Nanobody Mutations at the Surface of LivF: Questions and Answers

The target is LivF, the high-affinity branched-chain amino acid transport ATP-binding protein, and the binder is a nanobody.

Target sequence: MSTLLETHALTGGYGDFQALFGVDLKVDEGEIVALIGANGAGKSTLLKTVTGLLPAQKEQVTWRGEPIGGMAAERIVGLGLALVPEGRRLFPSLSVEENLLLGAQATRRRSRHTGMHAGAGAGAGAGAGAGAASTRQKPGKWNLASVFKLFPILEERRHQPSTSLSGGQQQMVAIGRALMSNPSLLMCDELSLGLAPIVVREIYAALPAIVEDGMSVLIVEQDVQLARRVSQRFYCLQEGHVSLSGASADASDADIANAYFGVAA
Starting binder sequence: QVQLQESGGGLVQAGGSLRLSCKASGIIFSKYFMTWYRQAPGKERELVALISTSSNTNTVDSVKGRFTISRDNVQNTVYLEMNNLKPEDTAVYYCNADNPIELEEYWGQGTQVTVSS

Predicted starting complex, target first:
């Protein structure tokens, strides 16, 4: 099993406030890994540190075995990591279809980071910035058609502004937009927040189709039972440390309660 | 051949205004999202404003209320109206044309904007 993402004694925080105190975590190709823990345990900090939104030491984060710690966020996105953020972050004046289409732009950024920069394909170094340069990519598995197959309601609403959608539908757009970049790793920051349980189950029912062709998923959730049901492995964070990890099917409710709250069940 | 040609850059005092233009040829302009990016010395290129094929727009928070993007599909031109310019707006501004359906992307050469204090 190939390791896709790994952290090595990861530290991190905000200015003088340290939130991560040596976290070891890995995601292998083709698996769903859950990161659980109470608010303030460091889950959001871990995602931001891995994705370059917060500083990291170079060796503390590896992607396919190569150090990426401290790399700028836009370069990390170009490696094939996609984040579905807590706030969804849709362009409110753009339609559903337009929000989805913007996700494909990250595919072209991947080309730029793998040795193709502005002007490189059109005239390597010489003539950089001279006139227009073309970057063309073959479509990946994820495109408008496959996203609409995954979430048919988005096709029905494709021309509506994203602000006219329910929170659950906006979450589906955020997921679809991330998929349009055809990532190797999809990182989901609290997809369930603020949504009714039936809507959450509908969104999470899409995960098998997403991982079918080898995509990996890291989900961050507060709902322990949901996270365990959909994942193969989990990590529980408590106060910036991994308090428990293992196979999602093997952990007892008592062990998880102790790891989550720091008390014997 | 596809060409994106920026114009309208230059030196301006803080508080001043500039209008950037980017004229496209060799593409079906109406099928392209048009975006202005900028790159300050020593920094990564960043998105400034975009306008969709349906003329829906988005601008980044740092320039919201000061910069306005628009397009003219008859003249195949995208504009960036830049008001109340600040020294931190100093950068090379690049025009980008992006057809995400055909996965085609083109860049202009850039135009320098310098805002003196």
């Amino acid at each position: 099993m190939s390791t896709l993402l790994e952290t090595h004694a990861l530290t991190g925080g905000y200015g003088d406030f340290q939130a991560l105190f040596g976290v070891d975590l890995k995601v292998d190709e083709g698996e769903i890994v859950a990161l659980i823990g109470a608010n303030g345990a460091g889950k959001s900090t871990l995602l931001k540190t891995v994705t370059g939104l917060l500083p990291a030491q170079k060796e503390q984060v590896t992607w396919r075995g190569e150090p990426i710690g401290g790399m700028a966020a836009e370069r990390i996105v170009g490696l094939g990591l996609a984040l579905v953020p807590e706030g969804r972050r849709l362009f409110p004046s753009l339609s559903v279809e337009e929000n989805l289409l913007l996700g494909a732009q990250a595919t072209r950024r991947r080309s730029r980071h793998t040795g193709m920069h502005a002007g490189a394909g059109a005239g390597a170094g010489a003539g950089a910035g001279a006139g227009a340069a073309s970057t063309r990519q073959k479509p990946g598995k994820w495109n408008l058609a496959s996203v609409f197959k995954l979430f048919p309601i988005l096709e029905e609403r494709r021309h509506q502004p994203s602000t006219s959608l329910s929170g659950g539908q906006q979450q589906m757009v955020a997921i679809g937009r991330a998929l349009m970049s055809n990532p190797s790793l999809l990182m989901c920051d609290e997809l369930s927040l603020g949504l009714a349980p039936i809507v959450v189950r509908e969104i999470y029912a899409a995960l098998p189709a997403i991982v079918e062709d080898g995509m990996s998923v890291l989900i961050v959730e507060q709902d322990v039972q949901l996270a365990r049901r959909v994942s193969q492995r989990f990590y529980c964070l408590q106060e910036g440390h991994v308090s428990l990890s293992g196979a999602s099917a093997d952990a007892s409710d008592a062990d998880i309660a102790n790891a989550y709250f720091g008390v014997a069940a | 051949q596809v060409q994106l040609q920026e114009s309208g850059g230059g030196l301006v005092q803080a508080g001043g205004s500039l209008r950037l233009s980017c004229k496209a040829s060799g593409i079906i302009f109406s099928k392209y999202f048009m975006t202005w990016y900028r790159q300050a010395p020593g920094k990564e290129r960043e998105l400034v404003a975009l306008i969709s094929t349906s003329s829906n727009t988005n601008t980044v928070d740092s320039v919201k209320g000061r910069f306005t993007i628009s397009r003219d599909n008859v003249q195949n031109t995208v504009y960036l109206e830049m008001n109340n310019l600040k020294p931190e707006d100093t950068a090379v501004y690049y025009c980008n044309a992006d057809n995400p359906i055909e996965l085609e992307e083109y860049w202009g050469q850039g135009t320098q904007v310098t805002v003196s204090s």

Every structure, contact and effect on binding given here comes from computer prediction, not from a laboratory test. Residues are numbered sequentially along each chain as shown.

1. Does Ser54Phe impair binding of this binder to the target? The mutation is in CDR2 of the starting design, which serves as the first lead. There, Ser54 makes only marginal contact with the target's Glu98. Phe replaces a small polar side chain with a large aromatic one.
Result: Yes, binding is predicted to be impaired, and the current lead stays as it is. The model does not place Phe54 reliably, so its new contacts cannot be read. A likely reason is that a bulky, greasy ring is a poor neighbor for a charged Glu.

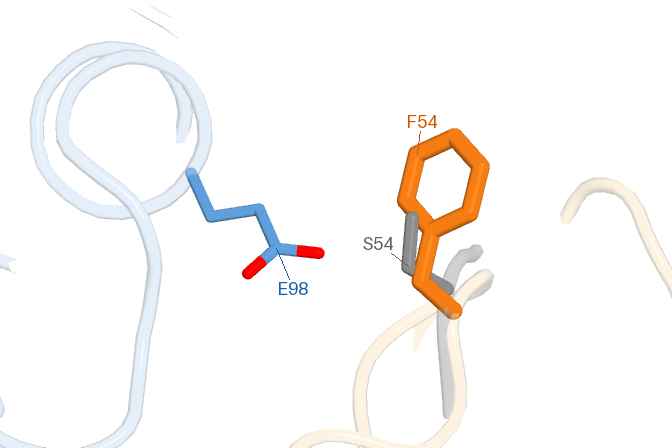
Close-up of Ser54Phe, with the old side chain in gray, the new one in orange and the target's Glu98 in blue. Each close-up shows one of several predicted models, with close polar atoms joined by dashes; the text goes by what most predictions agree on, which may be fewer bonds.

2. How would you describe the impact of Ser52Arg on binding? Ser52 is also in CDR2. In the current lead it hydrogen-bonds to the target's Glu98 and packs against it. Arg is much larger and carries a positive charge, opposite to that of Glu98.
Result: Negative, most likely, and by a large margin in the prediction. The current lead is kept. No trustworthy position emerges for Arg52. The opposite charge might have been expected to help, so the probable problem is size: a long side chain sits where a small one fitted closely.

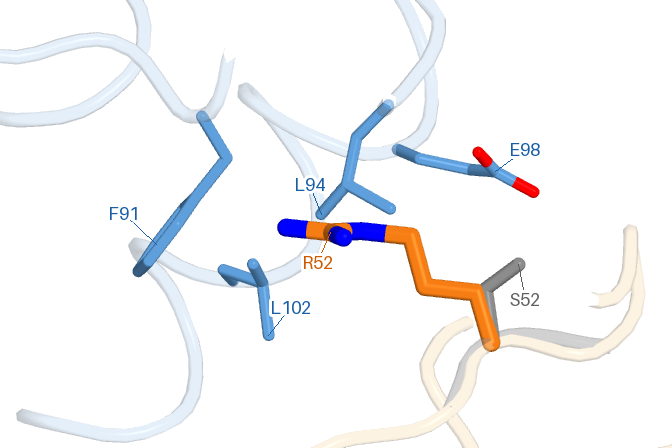
Close-up of Ser52Arg, with the mutant laid onto the earlier design's pose and the target's Phe91, Leu94, Glu98 and Leu102 drawn.

3. How should the Ser54Gly mutant be ranked against the current lead in binding the target? This returns to CDR2 position 54, where Ser has its slight contact with the target's Glu98. Gly removes the side chain altogether.
Result: Below the current lead, by prediction, so the lead does not change. The placement of Gly54 is too uncertain to interpret. Losing so slight a contact hardly explains the drop. Gly also makes a backbone more flexible, which may loosen the loop, but that is only an inference.

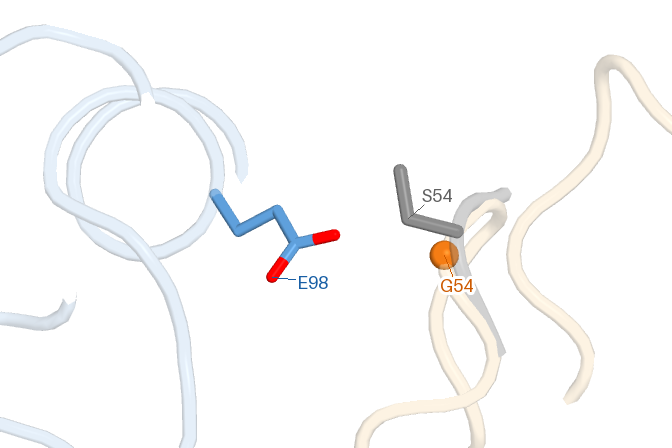
Close-up of Ser54Gly beside the target's Glu98.

4. Does Ser52Gln impair binding of this binder to the target? In the current lead, Ser52 still hydrogen-bonds to and packs on the target's Glu98. Gln is longer than Ser but remains polar and uncharged, so it could in principle form hydrogen bonds too.
Result: Yes, binding is predicted to be strongly impaired, and the lead stands. Gln52 has no dependable modelled position. Since Gln keeps the polarity of Ser, its extra length is the likelier fault.

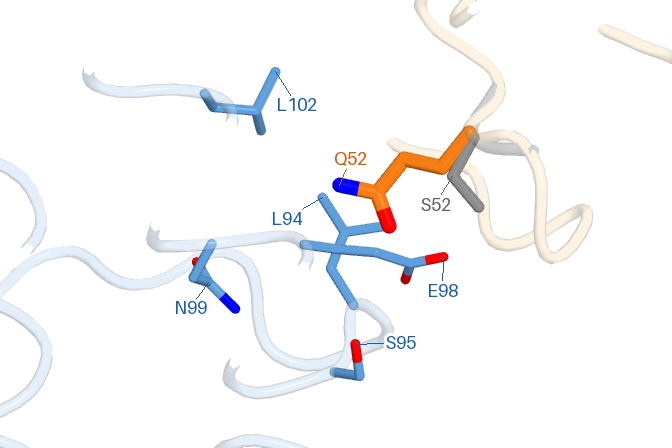
Close-up of Ser52Gln, with the mutant laid onto the earlier design's pose and the target's Leu94, Ser95, Glu98, Asn99 and Leu102 drawn.

5. How would you describe the impact of Thr57Tyr on binding? Thr57 is in CDR2, and in the current lead its backbone hydrogen-bonds to the target's Ser93. Tyr brings a large aromatic side chain with a polar hydroxyl.
Result: Positive, most likely; the mutant is predicted to bind better and becomes the current lead. Yet the contacts do not show why. Tyr57 only grazes the target's Ser93 and Leu94, and the backbone hydrogen bond is no longer seen. Elsewhere, binder Leu103 loses its packing on Pro139, and Glu105 loses a backbone hydrogen bond with Thr135.

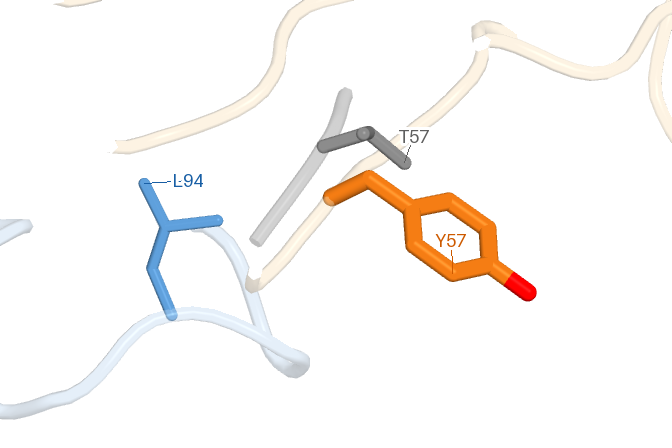
Close-up of Thr57Tyr near the target's Leu94.

6. How should the Ser52His/Asp98Asn mutant be ranked against the current lead in binding the target? Ser52, in CDR2, hydrogen-bonds to and packs on the target's Glu98. Asp98, in CDR3, forms a salt bridge with the target's Arg108, and also hydrogen-bonds to and packs on Gln105. His enlarges the first side chain, while Asn removes the negative charge of the second.
Result: Well below the current lead, by prediction, so the lead is retained. Neither new residue is placed with confidence. Asn cannot keep the salt bridge with Arg108, and His is bulkier than Ser, so either change could plausibly contribute. The pair alone cannot show which matters more.

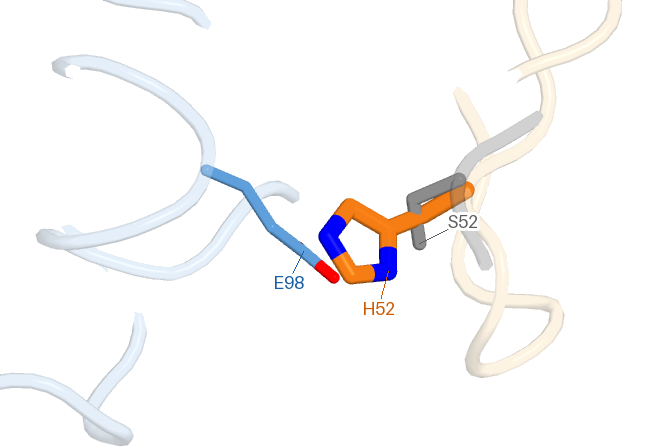
Close-up of Ser52His, with the mutant laid onto the earlier design's pose and the target's Glu98 drawn.

7. Does Ile101Phe impair binding of this binder to the target? Ile101 is in CDR3, where it lightly brushes the target's Leu101. Phe is also hydrophobic, but larger and aromatic.
Result: Yes, binding is predicted to be impaired, and the current lead remains. The model gives no firm position for Phe101, so the contacts do not explain the result. One possibility is that the flat, bulky ring does not fit the space available.

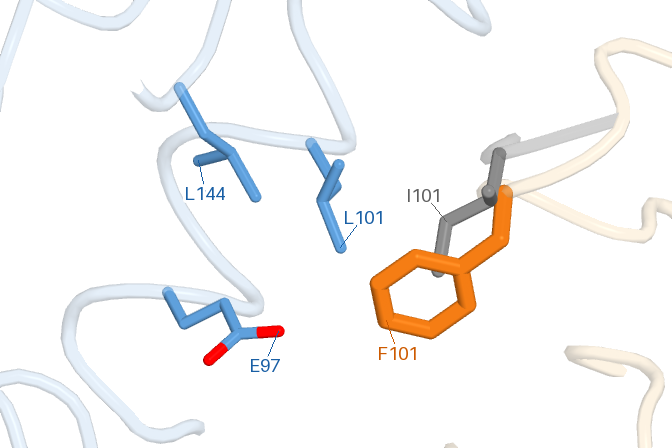
Close-up of Ile101Phe with the target's Glu97, Leu101 and Leu144 drawn.

8. How would you describe the impact of Asn58His/Ile101Arg on binding? Asn58, in CDR2, packs on the target's Phe91, and Ile101, in CDR3, only lightly meets Leu101. His introduces an aromatic ring at the first position, and Arg a long, positively charged chain at the second.
Result: Positive, most likely; the double mutant is predicted to bind better and becomes the current lead. His58 still packs on Phe91. Arg101 packs on Leu101 and forms a salt bridge with the target's Glu97, although it also lies near the like-charged Arg158. The new salt bridge is a reasonable explanation, but the two mutations are not separated, so neither can claim the gain.

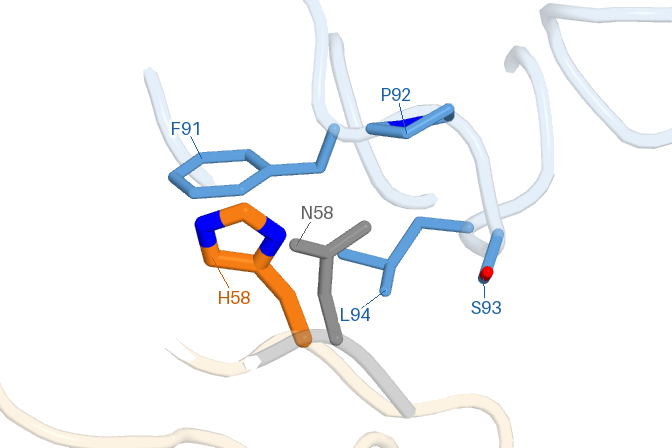
Close-up of Asn58His with the target's Phe91, Pro92, Ser93 and Leu94 drawn.

9. How should the Phe33Lys mutant be ranked against the current lead in binding the target? Phe33 is in CDR1 and packs on the target's Glu98 and Leu102. Lys exchanges the aromatic ring for a flexible chain with a positive charge.
Result: Far below the current lead, by prediction, so the lead is unchanged. Lys33 cannot be positioned reliably. Its charge is opposite to that of Glu98, but this does not appear to compensate for losing a hydrophobic ring beside Leu102.

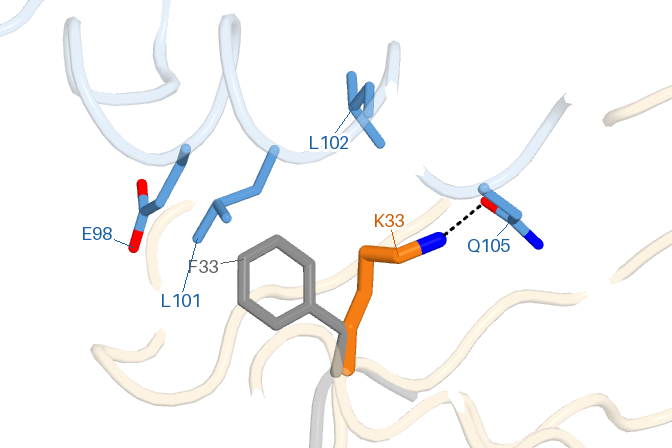
Close-up of Phe33Lys with the target's Glu98, Leu101, Leu102 and Gln105 drawn.

10. Does Pro100Leu impair binding of this binder to the target? Pro100 is in CDR3 and packs on the target's Leu101. Leu is also hydrophobic, but its side chain is longer and more flexible.
Result: No, it is predicted to improve binding, and the mutant becomes the current lead. Leu100 packs on Leu101, Leu102 and Gln105. Nearby, binder Leu103 now packs on the target's Ala104, while binder Glu105 packs on and forms a salt bridge with Arg108. The likely reason is that Leu covers more of this largely hydrophobic patch.

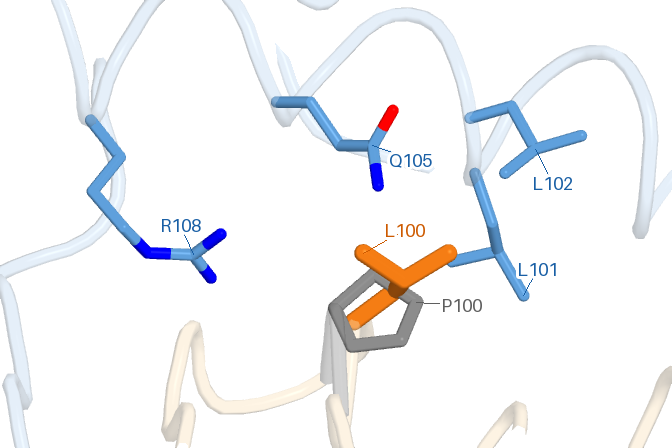
Close-up of Pro100Leu with the target's Leu101, Leu102, Gln105 and Arg108 drawn.

11. How would you describe the impact of Ser54Asp on binding? In the current lead, Ser54 still has only a marginal contact with the target's Glu98. Asp stays small and polar but adds a negative charge.
Result: Negligible, most likely; predicted binding is about the same, and the current lead is kept. Asp54 sits near the like-charged Glu98, and a salt bridge between binder Glu104 and the target's Arg136 disappears. Both changes look unfavorable, so the contacts do not explain why the mutant holds level.

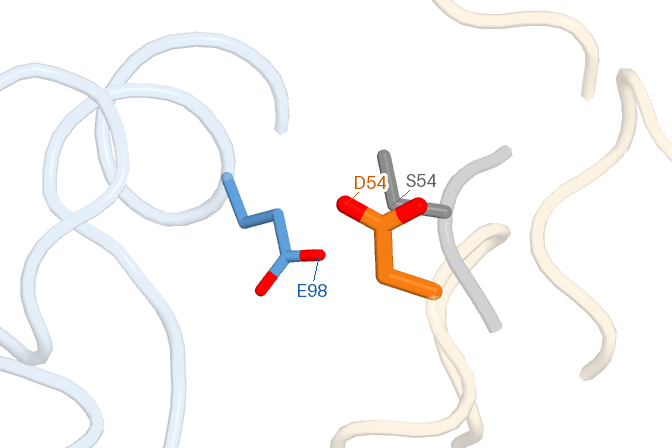
Close-up of Ser54Asp beside the target's Glu98.

12. How should the Ser52Arg mutant be ranked against the current lead in binding the target? This mutation has been seen before, but the lead now also carries Tyr57, His58, Leu100 and Arg101. Ser52 itself still hydrogen-bonds to and packs on the target's Glu98.
Result: Far below the current lead, by prediction, so the lead is not replaced. Arg52 again lacks a credible placement. The altered surroundings do not rescue it, which fits the idea that a large side chain is poorly accommodated here.

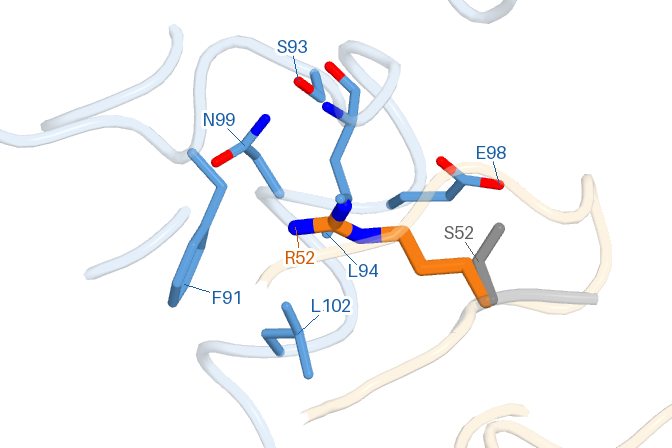
Close-up of Ser52Arg, with the mutant laid onto the earlier design's pose and the target's Phe91, Ser93, Leu94, Glu98, Asn99 and Leu102 drawn.

13. Does Leu100Pro/Tyr106Asn impair binding of this binder to the target? Both positions are in CDR3. Leu100 packs on the target's Leu101, Leu102 and Gln105, and Tyr106 packs on Ser134. The first mutation restores the original Pro, and the second replaces an aromatic side chain with a small polar one.
Result: Yes, binding is predicted to be impaired, and the current lead stays. Pro100 reaches only Leu101, Asn106 scarcely meets Ser134, and binder Leu103 no longer packs on Ala104. The loss of packing is a likely cause. The earlier gain from Pro100Leu agrees with a cost at position 100, but the share due to Tyr106Asn is unknown.

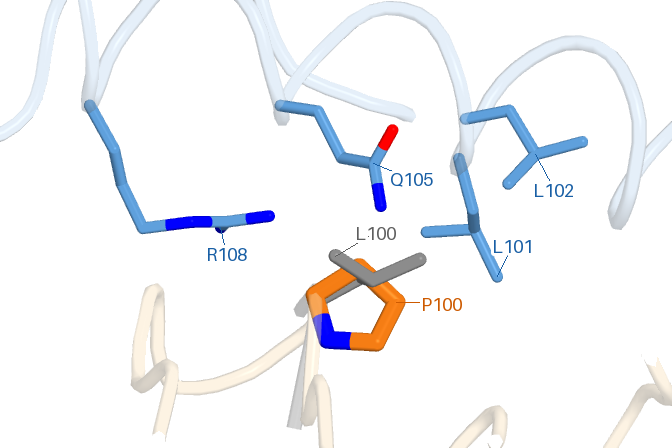
Close-up of Leu100Pro, from the double mutant, with the target's Leu101, Leu102, Gln105 and Arg108 drawn.

14. How would you describe the impact of Ser52Tyr on binding? Ser52 keeps its hydrogen bond to, and packing on, the target's Glu98. Tyr retains a hydroxyl group but adds a large aromatic ring.
Result: Negative, most likely, and strongly so in the prediction; the lead is unchanged. Tyr52 has no reliable modelled position. Keeping a hydroxyl is evidently not enough, and the added bulk is again the probable obstacle.

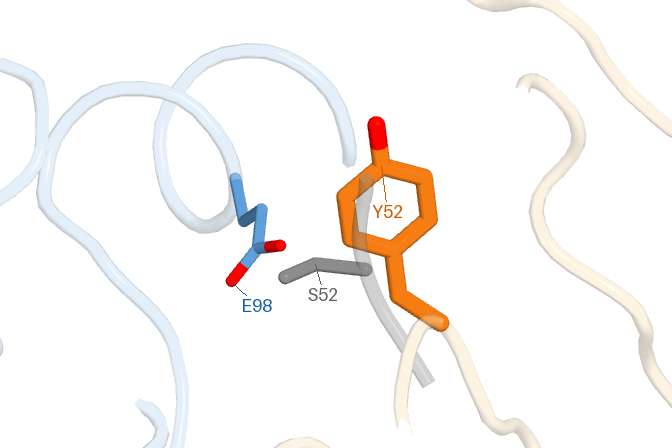
Close-up of Ser52Tyr beside the target's Glu98.

The overall best is therefore the Pro100Leu mutant, which also carries Thr57Tyr, Asn58His and Ile101Arg. It is predicted to bind far better than the starting design, though its modelled interface earns only moderate confidence.

Final binder sequence: QVQLQESGGGLVQAGGSLRLSCKASGIIFSKYFMTWYRQAPGKERELVALISTSSNYHTVDSVKGRFTISRDNVQNTVYLEMNNLKPEDTAVYYCNADNLRELEEYWGQGTQVTVSS

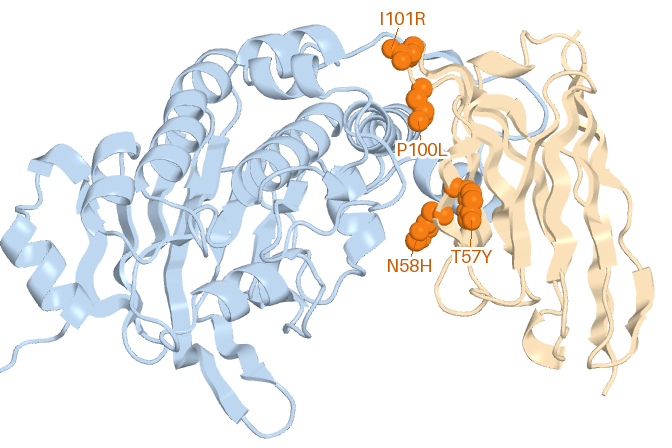
The whole final complex, with the target in pale blue, the binder in pale orange and the side chains that differ from the start as orange spheres.

What does this target want from a binder? Around the target's Glu98, the predictions favor a small polar residue at binder position 52. Ser fits, while Arg, Gln and Tyr are each far worse, as is His when paired with Asp98Asn. Position 54 tolerates Ser or Asp but not Phe or Gly. Position 33 favors aromatic Phe over Lys, despite the nearby negative charge.

Along the target's Leu101 and Leu102, a flexible hydrophobic residue is favored at position 100, where Leu outperforms Pro. At position 101, Phe is unfavorable, while Arg can pair with the target's Glu97; its benefit is tied to Asn58His and remains unproven alone. Tyr at position 57 is favored for reasons the contacts leave open.

The target's Arg108 and Arg136 call for acidic partners, which the final model supplies through Asp98, Glu102, Glu104 and Glu105. No mutant tests these alone, so keeping them is a sensible inference. Above all, the predictions advise against adding bulk at position 52, even when the new side chain has a seemingly helpful charge or polar group.